# Changing a minibinder against a Bradyrhizobium DUF3168 protein

The target is a DUF3168 domain-containing protein from an unclassified Bradyrhizobium.

Target sequence: MLTDPTSAIWDAVKARLLSDPDIASVFADRVYDKIQNTPTFPYISLGAVQVLPELGEGIDAAEVFLTLNSWTRFTGSDALRSGGKYLIAALHDEELQIEGGAVLSILLESSRTIPDPDGVTKHGVYTFQILTDANVL

Starting minibinder: MTNEEALARARRIIRRLLRAFRKAARSGDPRAGARLALLRRYLLRYLDARARVVREPDVAEESKRRGRAFIREARRAIDEGERIFAAR

The two are predicted to dock like this:
């Protein structure tokens, strides 16, 4: 197993976020897998991805935990709250289109906000639990 | 992973699939029937696997009772979702 088992899932999530007008209203098209130099704020980036094994014989589904990071620089918490709300609404309990298989469910597992030491940057961390058909991995 | 951890993980997965199943049952989306059938297939597979584990002799009796109750509740939720969808 030498291919990235999560690339189809990330592609589907990124496509969903880029197609969402509420996401666009906060983040525009700034949804990134890999951060090079400091991007223009605000943006969403891919965080950790964890694949857990299937639960049992005859069940060909996989459990994936996908973390997304939001980075905002708005005064007050309203903009970060709005961006986080839009990110959750775009994905939580939604039907997600994916190449080569099916996403059975996607649900928010946890969320938290980490204040940056600079006092103006907000970092939101959103972990989604995804159940998917094992053949997309 | 211990048997207890595996059973807890299975419960979480089944609850999450039931959430998606109920949403599909209430949906007006033309594709909802295919999605409902897909989710039902995985739900029944997970419930069958859990039923086999609950019956093993090394599972404590209180765990067997809780497991059977959970499986009955889940099967009722599947039946209800199918009734809701059929009434559309």
């Amino acid at each position: 197993m030498l291919t990235d088992p999560t690339s189809a899932i990330w592609d589907a999530v990124k496509a969903r976020l880029l197609s969402d007008p509420d996401i666009a209203s906060v983040f525009a098209d700034r949804v990134y897998d890999k951060i090079q130099n400091t991007p223009t704020f605000p943006y969403i980036s891919l965080g950790a991805v964890q694949v857990l094994p299937e639960l049992g014989e005859g069940i060909d589904a996989a459990e994936v935990f996908l973390t997304l990071n939001s980075w905002t620089r708005f005064t007050g918490s309203d903009a970060l709250r709005s961006g986080g709300k839009y990110l959750i609404a775009a994905l939580h309990d939604e039907e997600l289109q994916i190449e080569g298989g099916a996403v059975l469910s996607i649900l928010l597992e946890s969320s938290r906000t980490i204040p940056d030491p600079d006092g103006v940057t907000k970092h939101g961390v959103y972990t989604f639990q995804i159940l998917t058909d094992a053949n997309v991995l | 992973m211990t048997n207890e951890e595996a059973l807890a993980r299975a419960r979480r997965i089944i609850r999450r699939l039931l959430r998606a199943f109920r949403k599909a049952a209430r949906s007006g989306d033309p594709r909802a029937g295919a999605r409902l059938a897909l989710l039902r297939r995985y739900l029944l597979r997970y419930l069958d696997a859990r039923a086999r584990v609950v019956r093993e002799p090394d599972v404590a009796e209180e765990s067997k009772r809780r497991g059977r109750a959970f499986i009955r509740e889940a099967r009722r939720a599947i039946d209800e979702g199918e009734r809701i969808f059929a009434a559309r």

Every structure here, and every gain, loss or tie, is a computational estimate rather than a measurement.

## 1. p.Arg45Ala

Arg45, on the binder's second helix, forms a salt bridge with Asp60 in a target loop. With alanine in its place, the mutant scores above the starting design and becomes the current lead.

Ala45 only grazes target Ile59, and binder Ile13 loses touch with target Leu55. These contacts do not explain the gain, though they suggest the salt bridge is dispensable here.

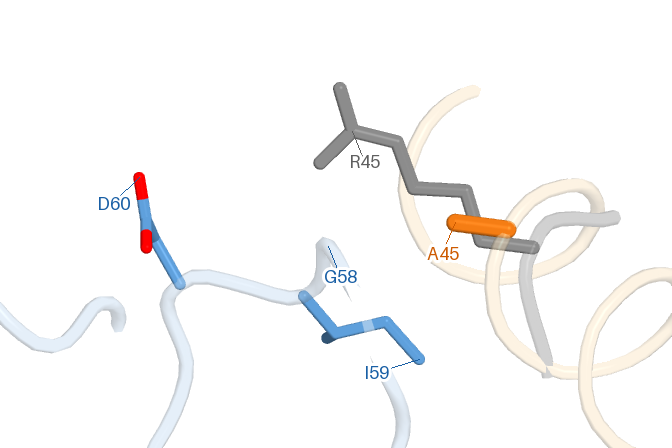
p.Arg45Ala beside target Ile59 and Asp60, with the old side chain in gray, the new one in orange and target residues in blue. Only one of the repeated predictions is pictured each time, with dashes for its possible hydrogen bonds; the text follows the consensus of the predictions, so the two can differ.

## 2. p.Arg12Trp and p.Leu38Trp

Arg12, on the binder's first helix, pairs with target Glu63, while Leu38 on the second rests against target Leu104. Making both tryptophan is predicted to destabilize the complex severely.

The binder can no longer be placed reliably on the target. Two bulky rings may be more than the interface can hold, but either change could be responsible.

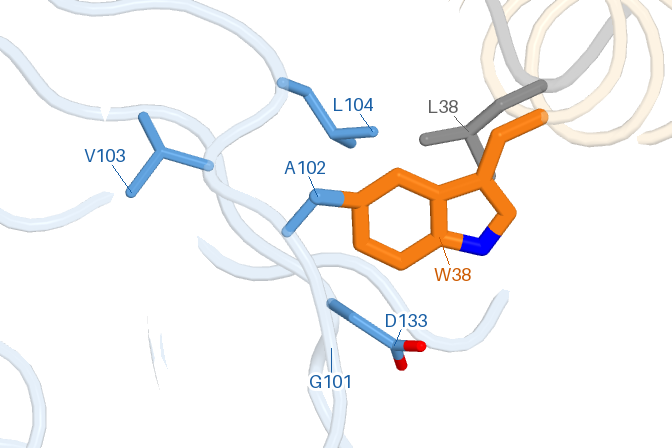
p.Leu38Trp near target Ala102, Val103, Leu104 and Asp133.

## 3. p.Arg19His

Binder Arg19, in the first helix, makes a salt bridge with target Asp93 and lies against target Leu107. The histidine mutant scores level with the current lead and is not adopted.

His19 gives up Leu107 but stays against Asp93 and hydrogen-bonds to it. That compact polar contact seems an adequate substitute for the charge pair.

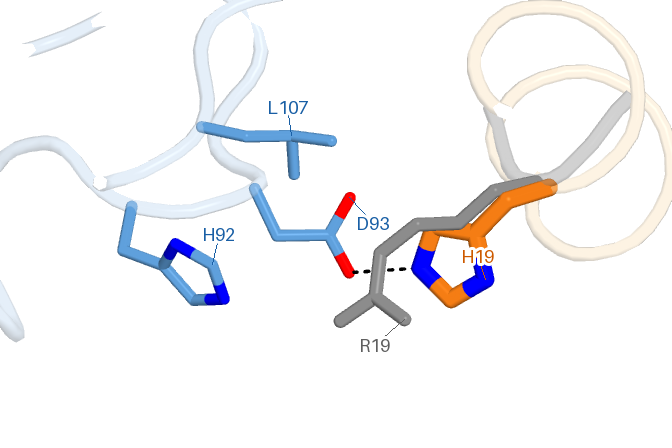
p.Arg19His with target His92, Asp93 and Leu107.

## 4. p.Arg9Lys and p.Leu17Val

Both changes fall in the binder's first helix. Arg9 hydrogen-bonds to the target backbone at Leu52 and Pro53, touches Leu55 and pairs with Glu63, while Leu17 sits on target Leu104 and Leu131. This mutant is expected to be a much weaker binder.

Lys9 keeps Leu55 and the salt bridge but loses the backbone bonds, which arginine's branched tip is better equipped to make. The shorter Val17 hardly reaches either leucine. Both losses plausibly matter, and a new hydrogen bond from binder Tyr42 to target Asp133 does not offset them.

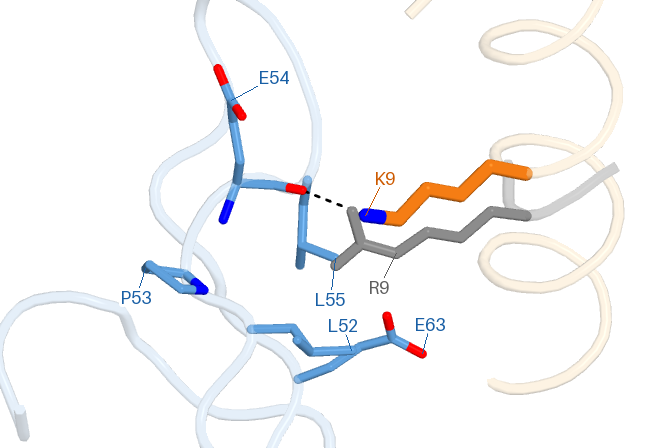
p.Arg9Lys with target Leu52, Pro53, Leu55 and Glu63.

## 5. p.Leu17His

Here binder Leu17 alone changes, trading its hydrophobic contact with target Leu104 and Leu131 for a histidine side chain. By the score, the mutant is far inferior to the current lead.

No dependable binding arrangement emerges. A polar ring is probably a poor partner for these two strand leucines, and the result points to Leu17 as an anchor.

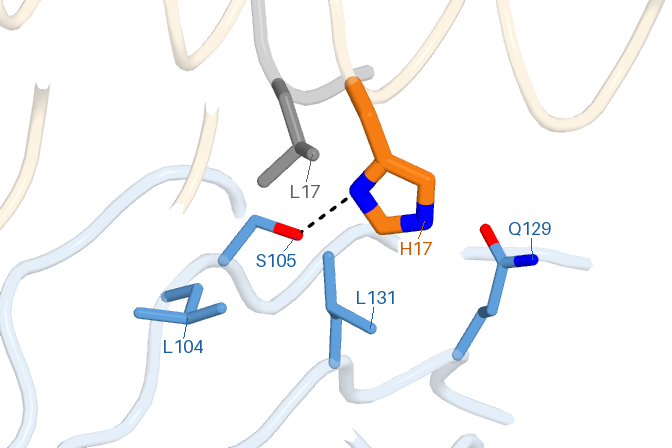
p.Leu17His among target Leu104, Ser105, Gln129 and Leu131.

## 6. p.Arg19Lys

Lysine preserves the positive charge of binder Arg19, which contacts target Asp93 and Leu107. The mutant scores below the current lead.

Lys19 touches Leu107 but lets go of Asp93, even as binder Ile13 regains target Leu55. Since histidine holds Asp93 and is tolerated, engaging that aspartate seems to matter more than carrying a charge.

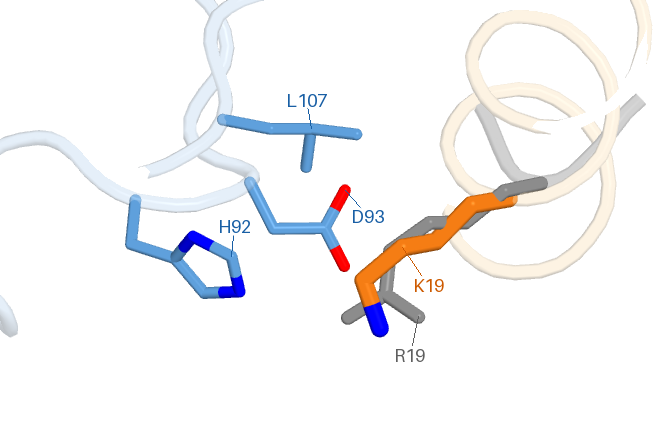
p.Arg19Lys beside target His92, Asp93 and Leu107.

## 7. p.Arg19Tyr

An aromatic ring with a hydroxyl now replaces binder Arg19, the partner of target Asp93 and Leu107. The change is predicted to destabilize the complex.

Yet Tyr19 touches both residues and hydrogen-bonds to Asp93. Binder Arg9, Lys23 and Arg35 also add contacts, with target Leu52, Asp93 and Glu95 respectively. None of this accounts for the decline, so a bond to Asp93 is apparently not sufficient.

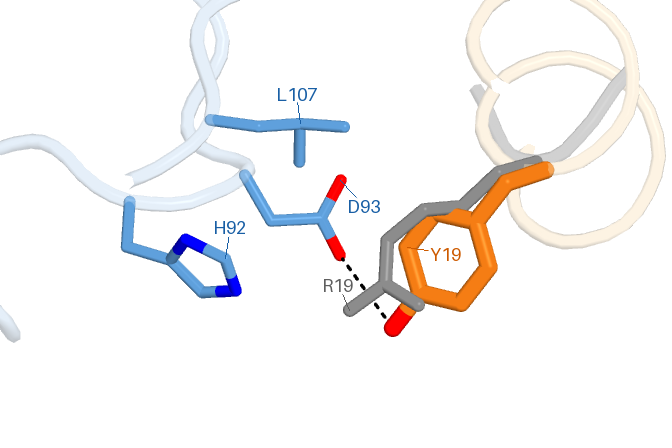
p.Arg19Tyr near target His92, Asp93 and Leu107.

## 8. p.Tyr46Phe

Tyr46, on the binder's second helix, leans against target loop residues Glu54 and Ile59. Removing its hydroxyl leaves the score essentially unchanged, and the current lead keeps tyrosine.

Phe46 retains Ile59 and loses Glu54, suggesting that the ring supplies most of what this position offers.

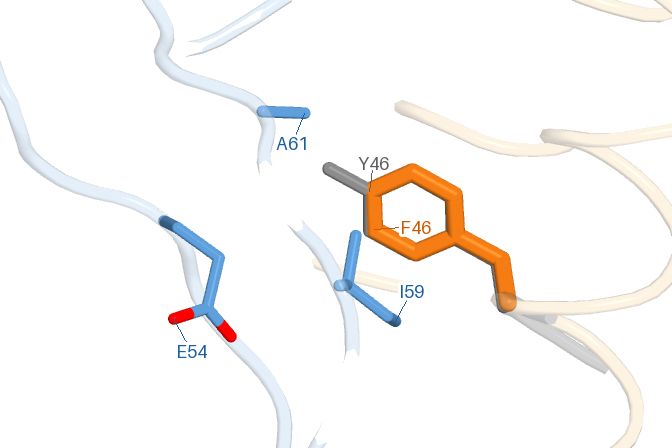
p.Tyr46Phe with target Glu54, Ile59 and Ala61.

## 9. p.Arg16Ala and p.Arg19His

Arg16, in the binder's first helix, touches target Leu107, hydrogen-bonds to Gln129 and pairs with Glu109. It becomes alanine, while binder Arg19, next to target Asp93, again becomes histidine. The mutant is superior by the score, and both changes enter the current lead.

Ala16 just brushes target Ser105, Leu107, Gln129 and Leu131, and His19 bonds to Asp93. Binder Arg9 gains target Leu52, Lys23 lies against Asp93, and Arg35 forms a salt bridge with Glu95. Because histidine alone was neutral, the gain probably comes from Ala16 or from the pairing. A small side chain may let the helix settle more comfortably on the target's strands.

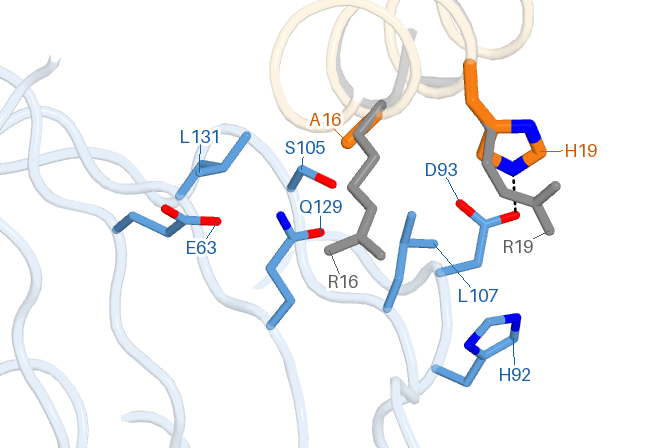
p.Arg16Ala and p.Arg19His with target Asp93, Ser105, Leu107, Gln129 and Leu131.

## 10. p.Leu38Pro and p.Ala45Tyr

In the binder's second helix, Leu38 contacts target Leu104, and Ala45 now rests on target Ile59. With proline and tyrosine at these positions, the mutant is expected to be a weaker binder.

Tyr45 spreads over target Glu54, Gly56 and Ile59, hydrogen-bonding to Glu54, but Pro38 only skims Leu104 and Asp133. Binder Tyr46 loses target Ile59, and Tyr42 loses its bond to the backbone of target Asp60. Proline tends to disrupt helices and is a natural suspect, although tyrosine may contribute.

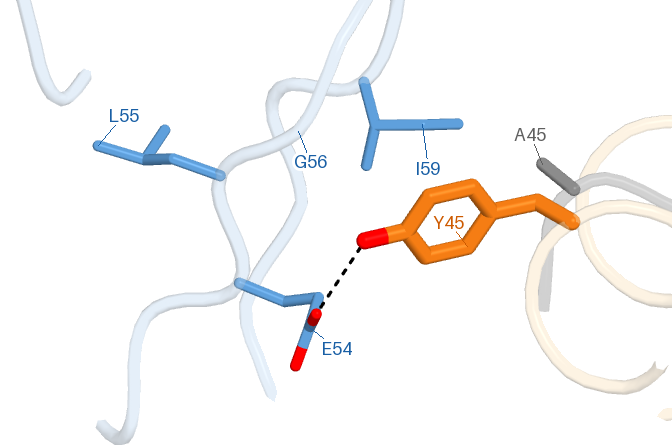
p.Ala45Tyr beside target Glu54, Leu55, Gly56 and Ile59.

## 11. p.Ala16Gly and p.Lys23Tyr

Binder Ala16 lightly touches the target's strands. Lys23, farther along the first helix, grips target Asp93 through a salt bridge and a backbone hydrogen bond. The glycine and tyrosine mutant scores far below the current lead.

Gly16 retains only faint contact with target Ser105 and Leu107, and Tyr23 scarcely meets Asp93. Glycine may loosen the helix while tyrosine sacrifices the polar grip, but their effects cannot be separated.

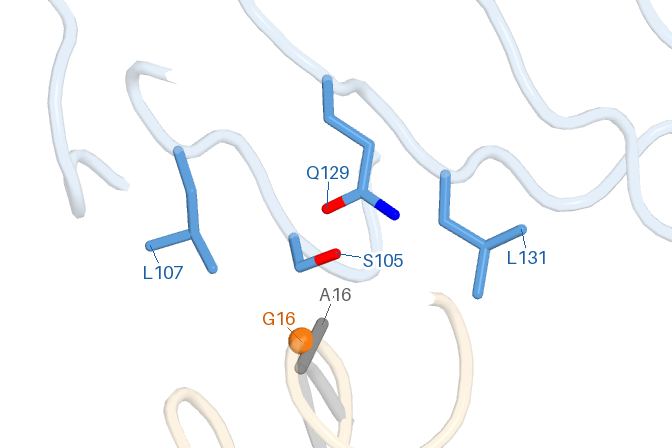
p.Ala16Gly facing target Ser105, Leu107, Gln129 and Leu131.

## 12. p.Ala10Met and p.Lys23Asn

Ala10, in the binder's first helix, is at the fringe of target Leu55, and binder Lys23 holds target Asp93. Substituting methionine and asparagine has no clear effect on the score, so neither is kept.

Met10 reaches Leu55, and Asn23 still hydrogen-bonds to Asp93. Binder Arg12 and Tyr42 pick up target Phe65 and Asp60 respectively, while binder Arg35 loses its salt bridge to target Glu95. Both changes may be harmless, or a gain may cancel a loss.

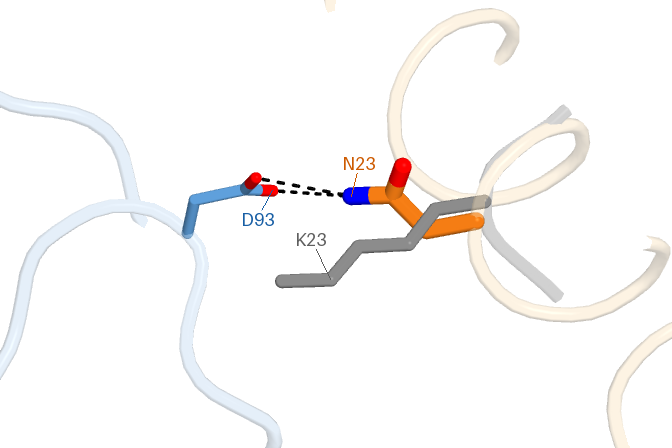
p.Lys23Asn next to target Asp93.

## 13. p.Ala10Leu and p.Arg35Ile

Binder Ala10, near target Leu55, becomes leucine. Isoleucine replaces Arg35, which reaches from the binder's second helix to pair with target Glu95 and hydrogen-bond to the backbone of Val103 and Leu104. A large destabilization of the complex is predicted.

Leu10 meets Leu55, but Ile35 finds no lasting partner and the binder moves on the target. Binder Arg41 gains a salt bridge to target Asp60, while binder Leu17 leaves target Leu104 and Lys23 no longer lies against Asp93. Isoleucine cannot make arginine's side-chain bonds, so their loss is a likely cause, though it is not tested alone.

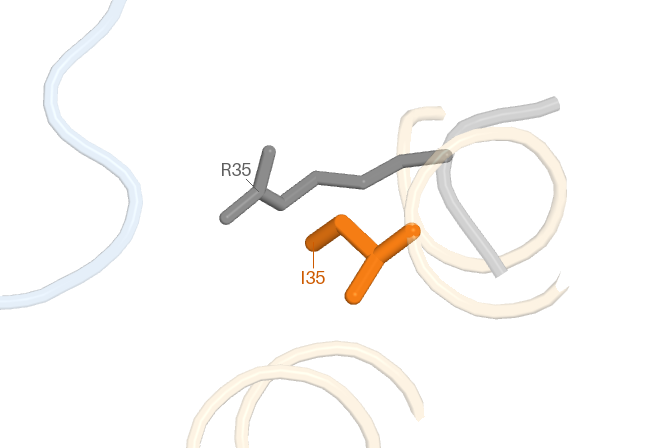
p.Arg35Ile, with the old binder superimposed on the new pose and no target residue close enough to draw.

## 14. p.Ile13Phe

Ile13, in the binder's first helix, nestles among target Leu55, Glu63 and Leu131. Phenylalanine here is expected to make a much weaker binder.

Phe13 keeps Glu63 and Leu131 but loses Leu55. Both side chains are hydrophobic, so the problem is probably shape: a broad, flat ring may not fit where branched isoleucine does.

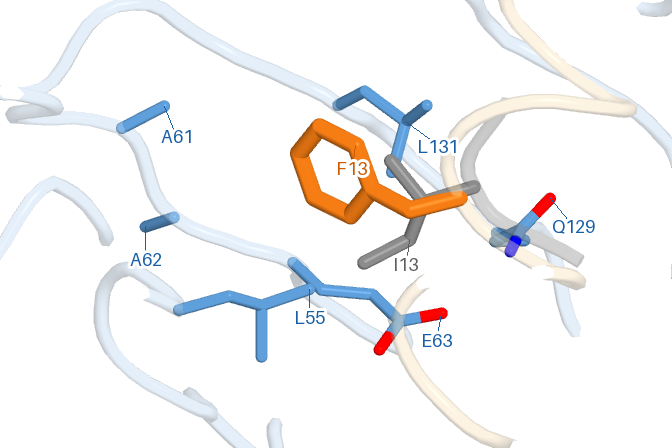
p.Ile13Phe among target Leu55, Glu63, Gln129 and Leu131.

## 15. p.Ala20Leu and p.Arg41Pro

Ala20, on the binder's first helix, has only glancing contact with target Leu104, as does Arg41, on the second, with target Asp133. The leucine and proline mutant is greatly inferior by the score.

Leu20 presses against target Asp93 and Ser105, while Pro41 makes no consistent contact. Binder Arg31 and Leu38 gain target Glu95 and Ala102 respectively, but binder Tyr42 loses its bond to the backbone of target Asp60. Crowding at position 20, a distorted second helix, or both could be at fault.

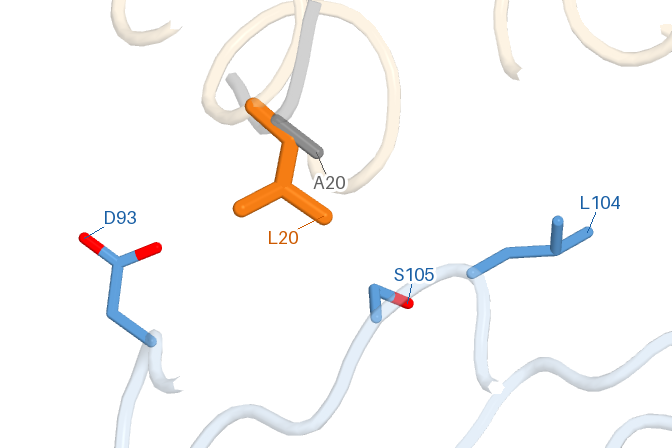
p.Ala20Leu with target Asp93, Leu104 and Ser105.

## 16. p.Arg15Leu and p.Ala45Arg

Arg15, on the binder's first helix, has no regular partner on the target and becomes leucine. Binder Ala45, against target Ile59, returns to arginine. Together the changes are predicted to stabilize the complex, and the mutant becomes the current lead.

Leu15 also stays clear of the target. Arg45 restores the Asp60 salt bridge, lies against Ile59 and hydrogen-bonds to its backbone. Since removing this arginine helped earlier, its value may depend on the surrounding design, or Leu15 may help indirectly by trimming the helix's dense positive charge.

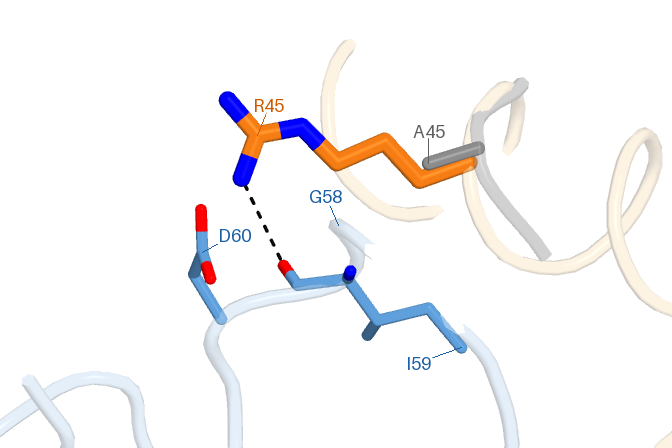
p.Ala45Arg beside target Gly58, Ile59 and Asp60.

## What this target wants

The best design overall is the last mutant, which differs from the start by p.Arg15Leu, p.Arg16Ala and p.Arg19His. It scores far above the starting design, and its interface is predicted with confidence.

Final minibinder: MTNEEALARARRIILALLHAFRKAARSGDPRAGARLALLRRYLLRYLDARARVVREPDVAEESKRRGRAFIREARRAIDEGERIFAAR

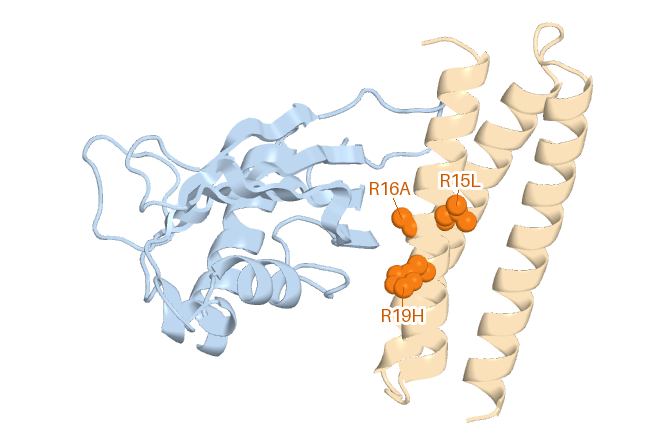
The final complex, with the target in pale blue, the binder in pale orange and side chains that differ from the start as orange spheres.

The predictions favor a closely fitted aliphatic core. Binder Ile13 and Leu17 cover target Leu131, and Leu17, Leu38, Leu39 and Tyr42 gather around target Leu104. Position 16 appears to suit alanine, and position 46 accepts either tyrosine or phenylalanine against target Ile59.

Around that core, they favor polar side chains that reach the target's acids and exposed backbone. Binder Arg9 and Arg12 pair with target Glu63, binder His19 and Lys23 hold target Asp93, and binder Arg35 engages target Glu95. Arg9 and Arg35 also bond to the target backbone, while the benefit of binder Arg45 at target Asp60 is less certain.

The clearest changes to avoid on the binder are phenylalanine at 13, histidine at 17, and lysine or tyrosine at 19. Evidence from paired changes also cautions against helix prolines, glycine at 16, tryptophans at 12 and 38, and replacing Arg9 or Arg35.